# Side-chain swaps in a minibinder against a gibberellin 3-beta-dioxygenase 1-like protein

The target was a gibberellin 3-beta-dioxygenase 1-like protein from Pentapetalae.

Target sequence: MEEHMNSTDYLLRVMKYKGPQTSDPKIGLLTHTDQSIFTILYQNEVGGLEVLTKDEKWISYNPSPNSFVVMSGDSLHAWSNGRLHSPLHRVMMSGNETRYCVALFTIPKDGCIIKAPEELVDEEHPLLYKPFDFAELLNYRYSEKGLRDKNVLRAYCGV

Starting binder sequence: MEKKVALMVILEDEDGNRLVIEVEDDDGDDEIVGALRYDSDKIVIELEPSRIDGVPTLTLKIRKR

The two are predicted to dock like this:
């Protein structure tokens, strides 16, 4: 049964990031991962989104018309037992322009337990994350400890 | 001083009814402008980017499963 894969909510958020109005860049959103299954971003043509690659290099997304950014989140990373990457990313604003962004998150429903299928766990791919409740992961994320952690998933439920 | 629409979000149902959310470009501080939550067991959302009168626009076409 694929109940966990098909038991999701959509969360749509519209966000605004004002430019610093000075010569110094401004942090619009601190470095983090998303706890979602996946995240789809759409924005106006004002930069600022930066994504950390697996090689630990920051890439600045250069927005283009009618394009999306699609990222896997922590829930999908954990479900896939690490096969799908949940990238660290941040918003860094410069100049005077304002970035407007629409995010569509796919998230597990309340009460959903995220765990890797047995088929994805073996001697070469040991279990990486203990099963967890998505709502409890979010509560941890926004706790005093979670706000300081860049790697919330590992801290909360790493094996 | 004229107000400018910086971005639009359109929610469109299966009958073609539309809810239009206009996000104004203003001098306000950073914020979450709005949020909506849907039960995806009951709906599918199709995303359609476009431009209407030069304004970046995202249409969410909402259909029943």
């Amino acid at each position: 049964m694929e109940e966990h894969m098909n038991s999701t909510d959509y969360l749509l958020r519209v966000m605004k990031y004002k430019g610093p109005q000075t010569s110094d860049p401004k942090i619009g959103l601190l470095t983090h991962t998303d706890q979602s299954i996946f995240t789809i971003l759409y924005q106006n043509e004002v930069g600022g989104l930066e994504v950390l690659t697996k090689d630990e290099k920051w890439i600045s997304y250069n927005p283009s018309p009618n394009s999306f950014v699609v990222m896997s989140g922590d829930s999908l990373h954990a479900w896939s037992n690490g096969r799908l990457h949940s990238p660290l990313h941040r918003v860094m604003m410069s100049g005077n322009e304002t970035r407007y962004c629409v995010a569509l998150f796919t998230i597990p429903k309340d009460g959903c337990i995220i765990k890797a299928p047995e088929e994805l766990v073996d001697e070469e791919h040991p279990l990486l994350y203990k099963p967890f409740d998505f709502a409890e992961l979010l509560n941890y994320r926004y706790s005093e400890k979670g706000l300081r952690d860049k790697n919330v998933l590992r801290a909360y439920c790493g094996v | 001083m004229e107000k400018k629409v910086a971005l639009m979000v359109i929610l469109e149902d299966e009958d073609g009814n539309r809810l239009v959310i206009e996000v104004e470009d203003d001098d306000g501080d950073d914020e979450i402008v709005g949020a909506l939550r849907y039960d995806s067991d009951k709906i599918v959302i199709e995303l359609e980017p476009s431009r209407i009168d030069g304004v970046p626009t995202l249409t969410l076409k909402i259909r029943k499963r």

All structures and binding effects described here were computed, and none was measured.

## 1. Leu7Ala, Ala35Lys and Pro49Lys

Swapping Leu7Ala, Ala35Lys and Pro49Lys into the starting binder, the first reference, gave a poorer predicted binder with no reliable placement. Leu7 had rested against the target's Tyr42, Tyr100 and Val102, and Pro49 against its Tyr42, Asn66 and Phe68, while Ala35 made little contact. Shrinking one nonpolar side chain and making another charged may have weakened the fit. The swaps were dropped.

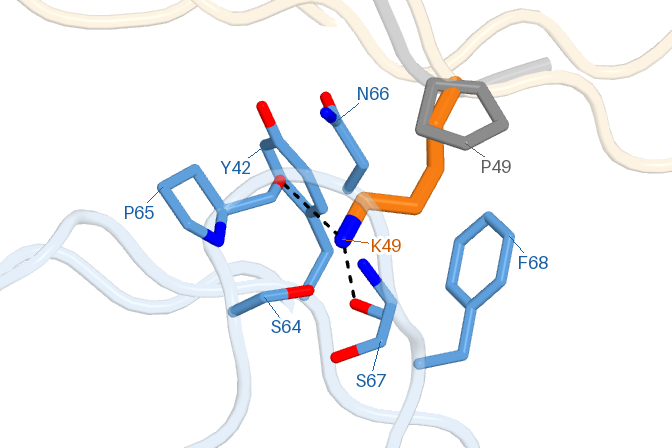
Pro49Lys near target Tyr42, Asn66 and Phe68, with the old side chain gray, the new one orange and target residues blue. Throughout, dashed lines are the polar contacts of just the one model drawn; only those that persist from model to model count as bonds in the text.

## 2. Leu19Tyr

Leu19Tyr was predicted to improve binding and became the reference. Neither side chain at this second-strand position touched the target consistently. Binder Leu7 gained contact with target Gln43, but the contacts offered no direct explanation.

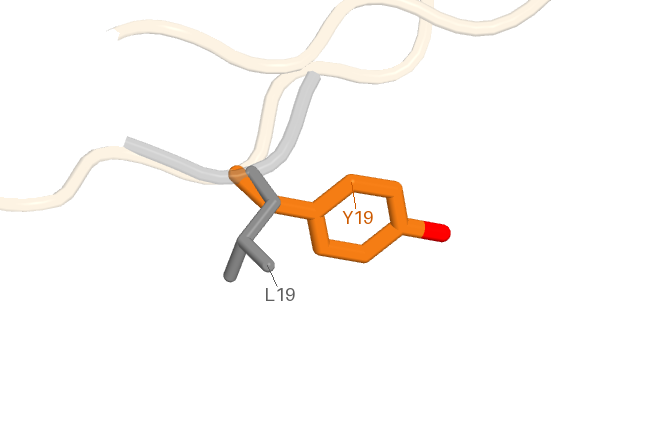
Leu19Tyr, with no target residue close enough to draw.

## 3. Asp39Asn

With Asp39Asn, predicted affinity was higher, and the swap was kept. This loop aspartate had formed a salt bridge with target Lys109 but also sat near the negatively charged target Asp9. Neutral asparagine hydrogen-bonded to Lys109 without that repulsion, which probably outweighed the lost salt bridge and the contacts shed by binder Glu24, Arg37 and Ser40.

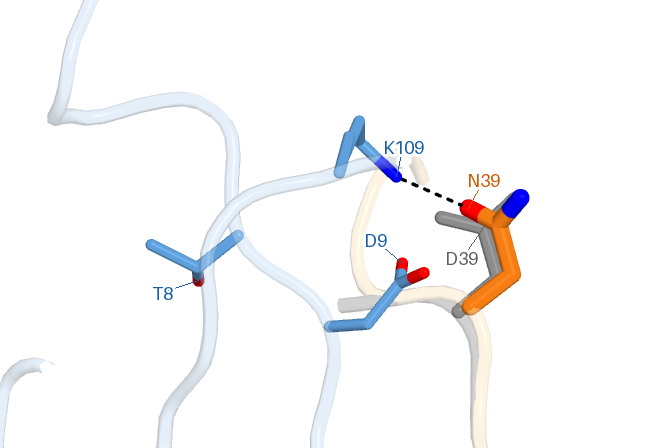
Asp39Asn beside target Asp9 and Lys109.

## 4. Gly28Glu, Arg37His and Tyr38Pro

The candidate carrying Gly28Glu, Arg37His and Tyr38Pro ranked lower and was discarded. Position 28 kept its backbone hydrogen bond to target Lys16. Histidine replaced Arg37's salt bridges to target Asp9 and Asp110 with a hydrogen bond to Asp9. Proline, which lacks an amide hydrogen, lost the backbone pairing with target Tyr10. Binder Asp30 also lost contacts, and new salt bridges elsewhere apparently did not compensate.

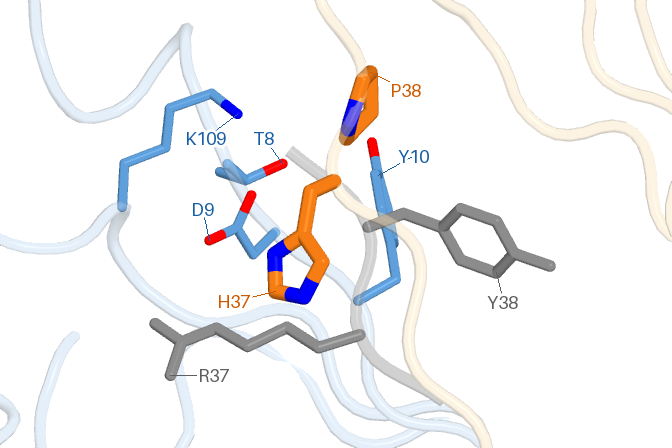
Arg37His and Tyr38Pro near target Asp9, Tyr10 and Lys109, with the old binder laid onto the new pose.

## 5. Gly34Phe

Gly34Phe was predicted to impair binding, so the reference stood. This third-strand position kept its backbone pairing with target Val14, and the new ring lay against target Leu12 and Val14. Such nonpolar contact is usually helpful, so the contacts left the result unexplained.

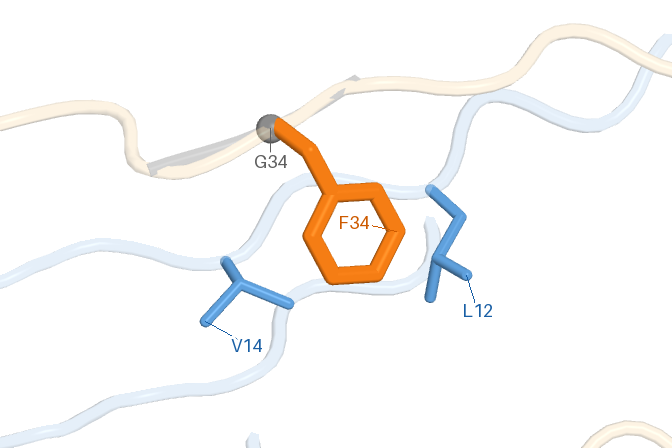
Gly34Phe beside target Leu12 and Val14.

## 6. Leu36Lys

Leu36Lys left predicted affinity about the same and was not adopted. Lysine preserved the backbone pairing with target Leu12 but gave up leucine's side-chain contact with it, suggesting that the backbone mattered more here.

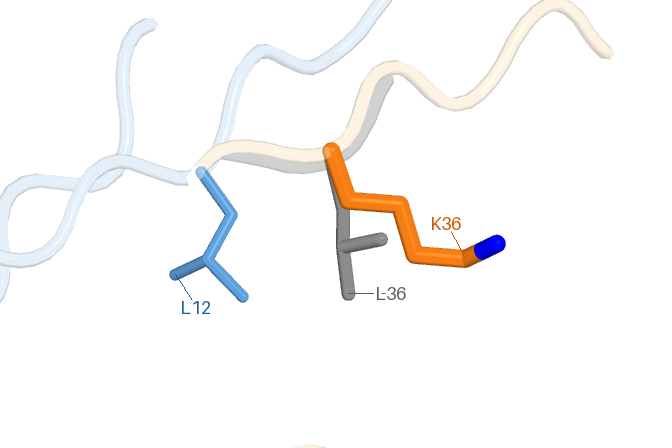
Leu36Lys beside target Leu12.

## 7. Leu47Phe

Leu47Phe made a far poorer predicted binder and was rejected. On the fourth strand, leucine had nestled among the target's Ile40, Phe68 and Leu104. With phenylalanine, the binder could not be placed reliably. The hydrophobic patch may have lacked room for a larger, rigid ring.

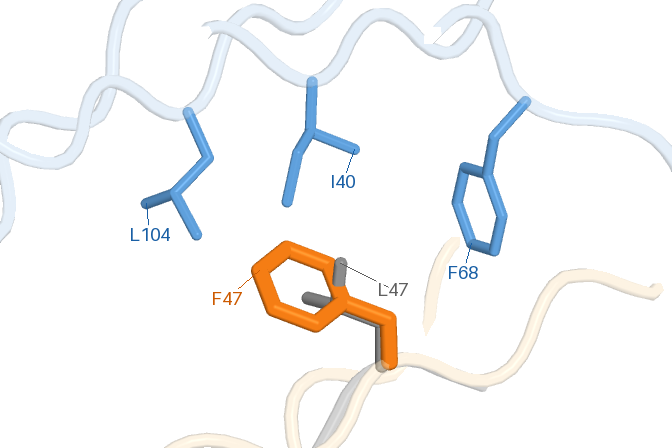
Leu47Phe with target Ile40, Phe68 and Leu104.

## 8. Asp15Asn, Gly34Phe and Leu36Lys

Together, Asp15Asn, Gly34Phe and Leu36Lys ranked far higher and became the reference. Loop position 15 had no lasting target contact before or after. Phe34 again covered target Leu12 and Val14, Lys36 kept only the backbone pairing with Leu12, and binder Val9 lost its hold on target Val102.

Gly34Phe alone had ranked lower and Leu36Lys alone had been neutral. Perhaps the ring fitted better once the neighboring leucine was gone, or the shift toward positive charge helped. Asp15Asn was never tried alone, so the credit belonged to the combination.

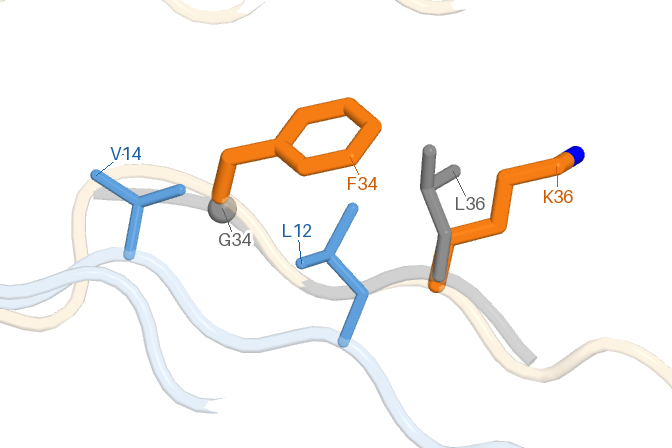
Gly34Phe and Leu36Lys beside target Leu12 and Val14.

## 9. Asp25His, Arg37Glu and Leu58Ala

Predicted affinity was far lower with Asp25His, Arg37Glu and Leu58Ala, and none was kept. The binder adopted a different pose, although position 25 still hydrogen-bonded to target Tyr100. Reversing the charge at 37 removed the salt bridges to target Asp9 and Asp110. Position 58 left the target's Tyr42, Phe68 and Val102 and paired with its Val14 backbone. Either loss could have dislodged the binder.

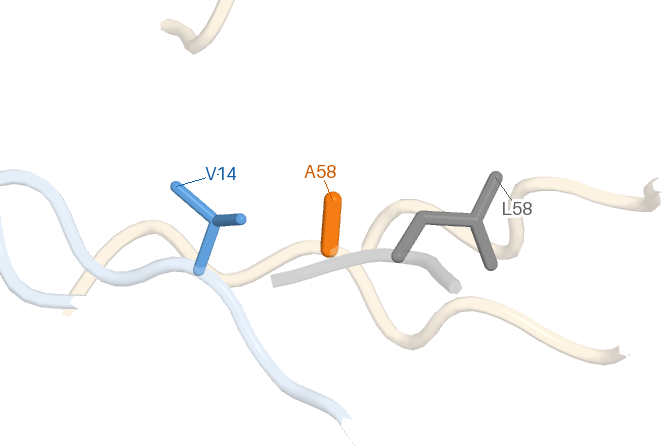
Leu58Ala near target Val14, with the old binder laid onto the new pose.

## 10. Phe34Tyr

Phe34Tyr ranked level with the reference, which retained phenylalanine. Tyrosine made the same contacts with target Leu12 and Val14, so the added hydroxyl seemed tolerated but of little use.

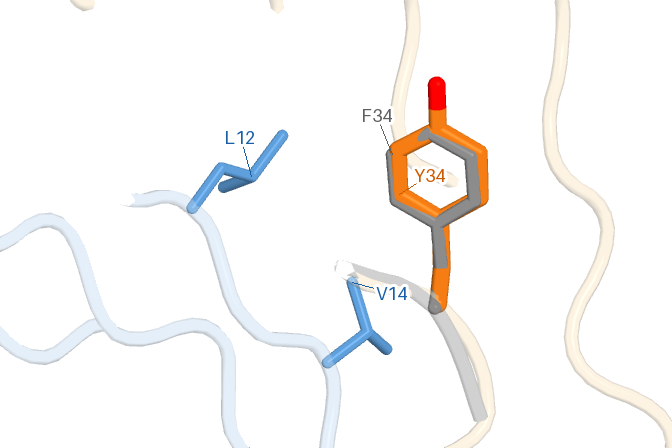
Phe34Tyr beside target Leu12 and Val14.

## 11. Leu7Asn, Arg37Gln and Leu58Val

Leu7Asn, Arg37Gln and Leu58Val were predicted to impair binding severely and were set aside. No dependable pose emerged. Polar asparagine replaced a leucine lying on target Tyr100 and Val102, and glutamine could not form salt bridges with target Asp9 and Asp110. Valine had less reach toward the target's Tyr42, Phe68 and Val102. Any of these could have contributed.

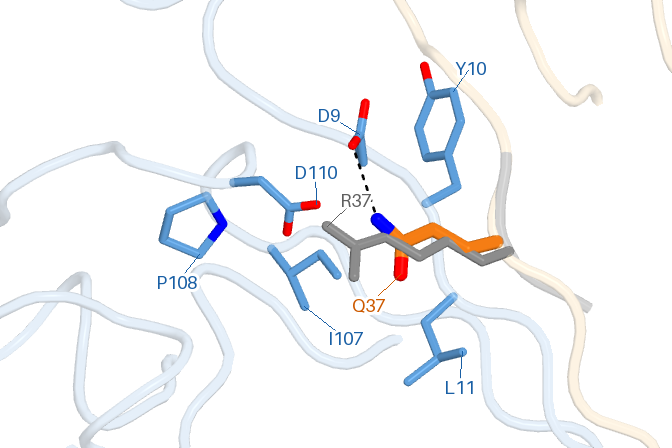
Arg37Gln near target Asp9 and Asp110.

## 12. Glu24Leu

Glu24Leu made no appreciable difference to predicted binding and was not carried forward. Both residues merely grazed target Tyr100, which probably explained the indifference to charge at this second-strand position.

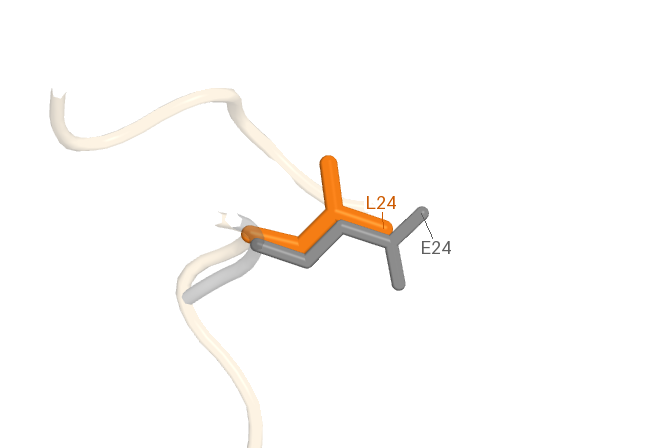
Glu24Leu, with no target residue near enough to show.

## 13. Arg51Lys

Arg51Lys gave a poorer predicted binder, so arginine stayed. Despite its matching charge, lysine did not sustain the salt bridge to target Glu45. Binder Ser50 also lost backbone hydrogen bonds to target Tyr42 and Asn66, and binder Leu7 slipped off target Val102. Arginine's longer reach and broad guanidinium group may have secured this end of the fourth strand.

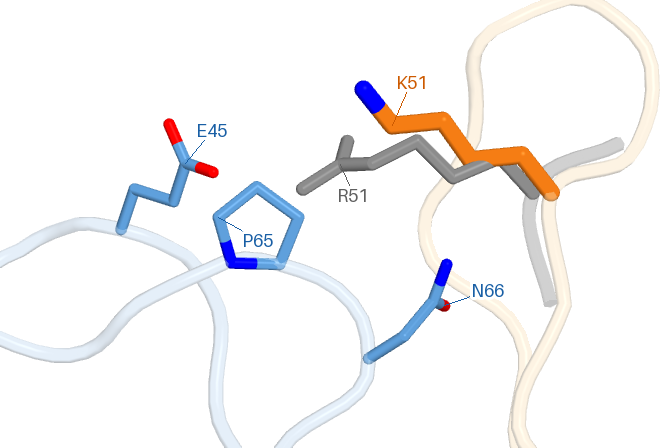
Arg51Lys near target Glu45 and Asn66.

## 14. Ala6Val, Val33Phe and Ala35Glu

Combining Ala6Val, Val33Phe and Ala35Glu lowered predicted affinity, and the reference stood. Position 6 stayed against target Tyr100. Phe33 extended valine's contact with target Val14 to Met15, Lys16 and Tyr100, while Glu35 reached target Leu11 and formed a salt bridge with target Arg13. Binder Leu7 lost contact with target Val102, but the contacts did not clearly explain the decline. A larger interface had not guaranteed a better prediction.

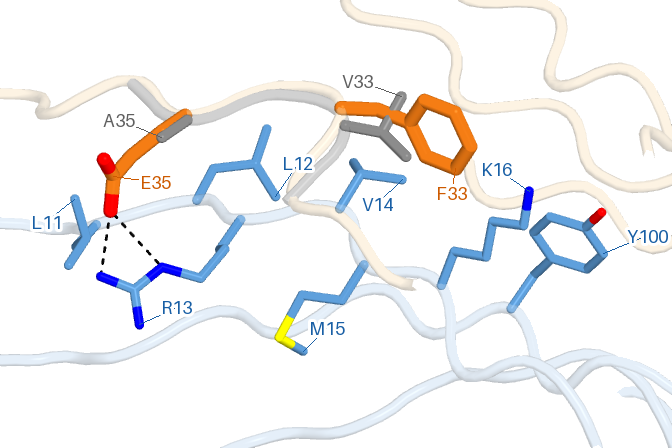
Val33Phe and Ala35Glu along target Leu11 to Lys16, with target Tyr100 nearby.

## 15. Tyr38Glu, Ile43Tyr and Arg65Leu

The swaps Tyr38Glu, Ile43Tyr and Arg65Leu ranked far lower and were dropped. The bound position became uncertain. Tyr38 had lain against target Tyr10 and Leu12, Ile43 had also contacted Tyr10, and Arg65 had only brushed it. Adding negative charge and extra bulk around that ring plausibly disrupted the fit.

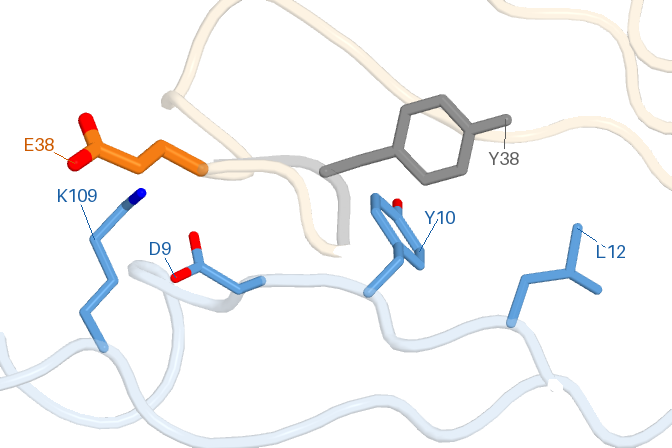
Tyr38Glu near target Tyr10 and Leu12, with the variant laid onto the earlier design's pose.

## 16. Tyr38Val

Predicted affinity was lower with Tyr38Val, and tyrosine was retained. Valine preserved the backbone pairing with target Tyr10 but lost the side-chain contacts with Tyr10 and Leu12. Binder Val9 regained target Val102, while binder Asp41 loosened against target Lys109. This isolated swap suggested that the ring itself mattered, consistent with the proline and glutamate candidates.

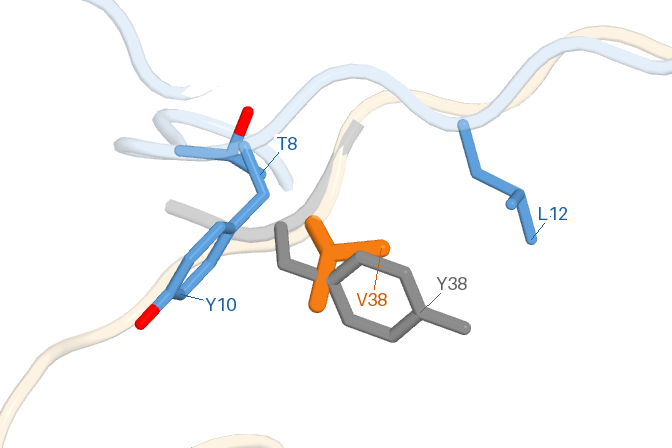
Tyr38Val beside target Tyr10 and Leu12.

## 17. Val9Tyr

Val9Tyr was a poorer predicted binder and was not kept. On the first strand, valine had only skimmed target Val14 and Val102, whereas tyrosine pressed against Val14. Backbone hydrogen bonds appeared at target Tyr10 and Tyr100, but binder Ser50 lost its bond to target Asn66. The bulky ring may have nudged the binder into a less favorable fit.

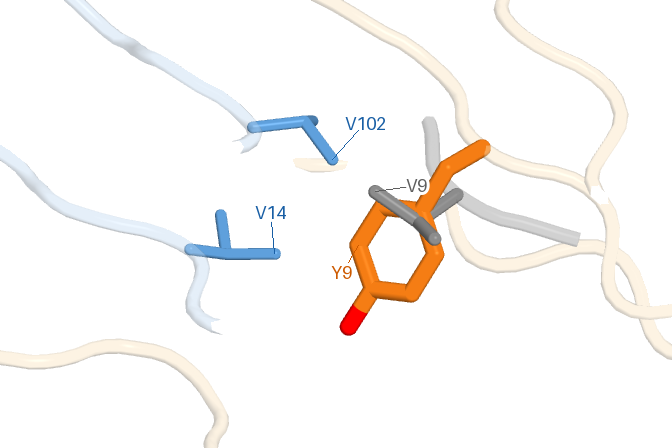
Val9Tyr near target Val14 and Val102.

## 18. Glu31Pro, Asp41Ser and Arg65Glu

Glu31Pro, Asp41Ser and Arg65Glu produced a far poorer predicted binder and were discarded. Pro31 kept backbone bonding to target Lys16 but lost the side-chain contact. Neighboring Asp30 let go of the target's Tyr17, Lys18 and Lys26. Ser41 gave up the salt bridge to target Lys109, and Glu65 made no lasting contact. Loosening both ends of the paired third strand was a plausible cause.

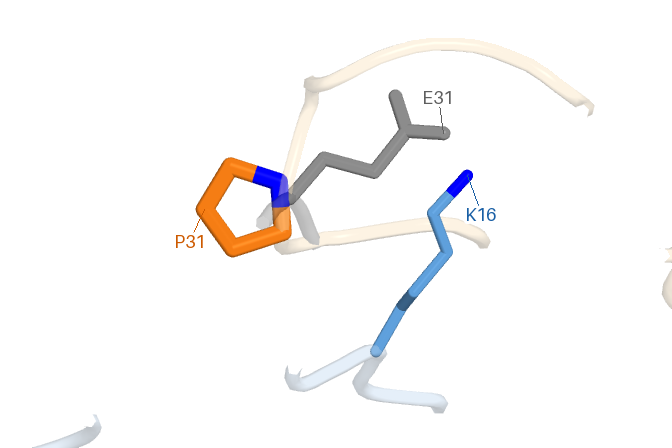
Glu31Pro beside target Lys16.

## 19. Ser40Leu, Leu58His and Arg65Ser

With Ser40Leu, Leu58His and Arg65Ser, predicted affinity was far lower, and the reference remained. The binder had no trustworthy placement. Ser40 and Arg65 had been marginal contacts, whereas Leu58 had sat against the target's Tyr42, Phe68 and Val102. Polar histidine probably suited that patch poorly, although leucine could also have crowded the loop at 40.

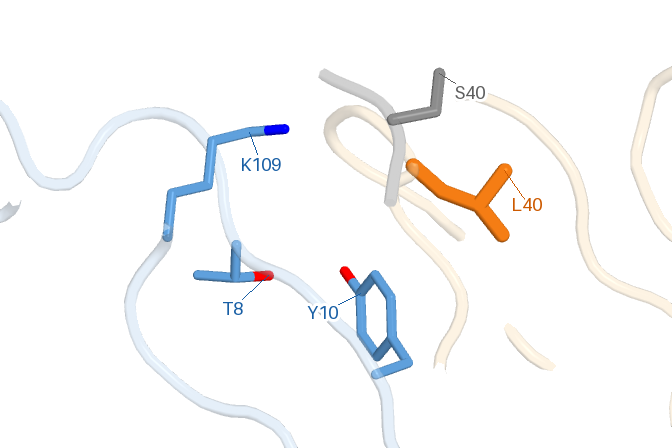
Ser40Leu near target Thr8, Tyr10 and Lys109.

## The final design

Candidate 8 was the best overall, carrying Asp15Asn, Leu19Tyr, Gly34Phe, Leu36Lys and Asp39Asn. It ranked far higher than the start, and its interface was predicted with confidence.

Final binder sequence: MEKKVALMVILEDENGNRYVIEVEDDDGDDEIVFAKRYNSDKIVIELEPSRIDGVPTLTLKIRKR

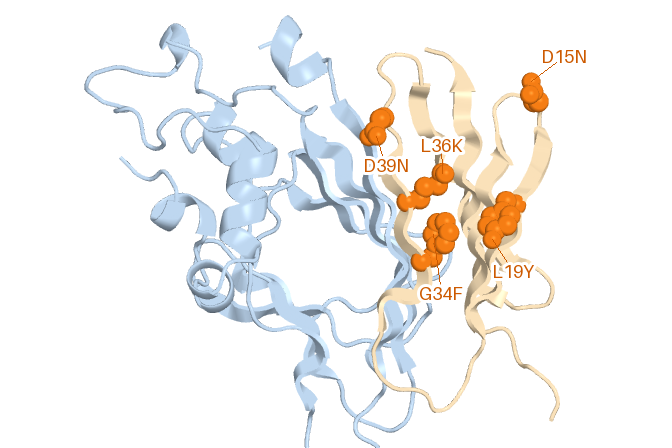
The final complex, with the target pale blue, the binder pale orange and side chains that differ from the start as orange spheres.

## What the predictions favor

The predictions favored a binder whose third strand paired, through positions 31 to 38, with the backbone of target Tyr10, Leu12, Val14 and Lys16. Tyrosine at 38 covered target Tyr10 and Leu12. Phenylalanine or tyrosine suited position 34, but only in the presence of Lys36 and Asn15.

Nonpolar binder side chains carried the other main contacts. Leu47 met the target's Ile40, Phe68 and Leu104, while Leu7, Pro49 and Leu58 covered the patch around its Tyr42, Phe68, Tyr100 and Val102. Every candidate altering these residues ranked lower, although only Leu47 was changed alone.

Around the edges, the predictions favored arginine at 51 for target Glu45 and neutral asparagine at 39 near target Asp9. Evidence from combined swaps also supported keeping Arg37 for target Asp9 and Asp110, and Asp41 for target Lys109.

The changes to avoid were aromatic bulk at 9 or 47, loss of the ring at 38 and a negative charge facing target Asp9. Less certainly, the predictions disfavored proline in the paired strand and smaller or polar replacements at 7 and 58.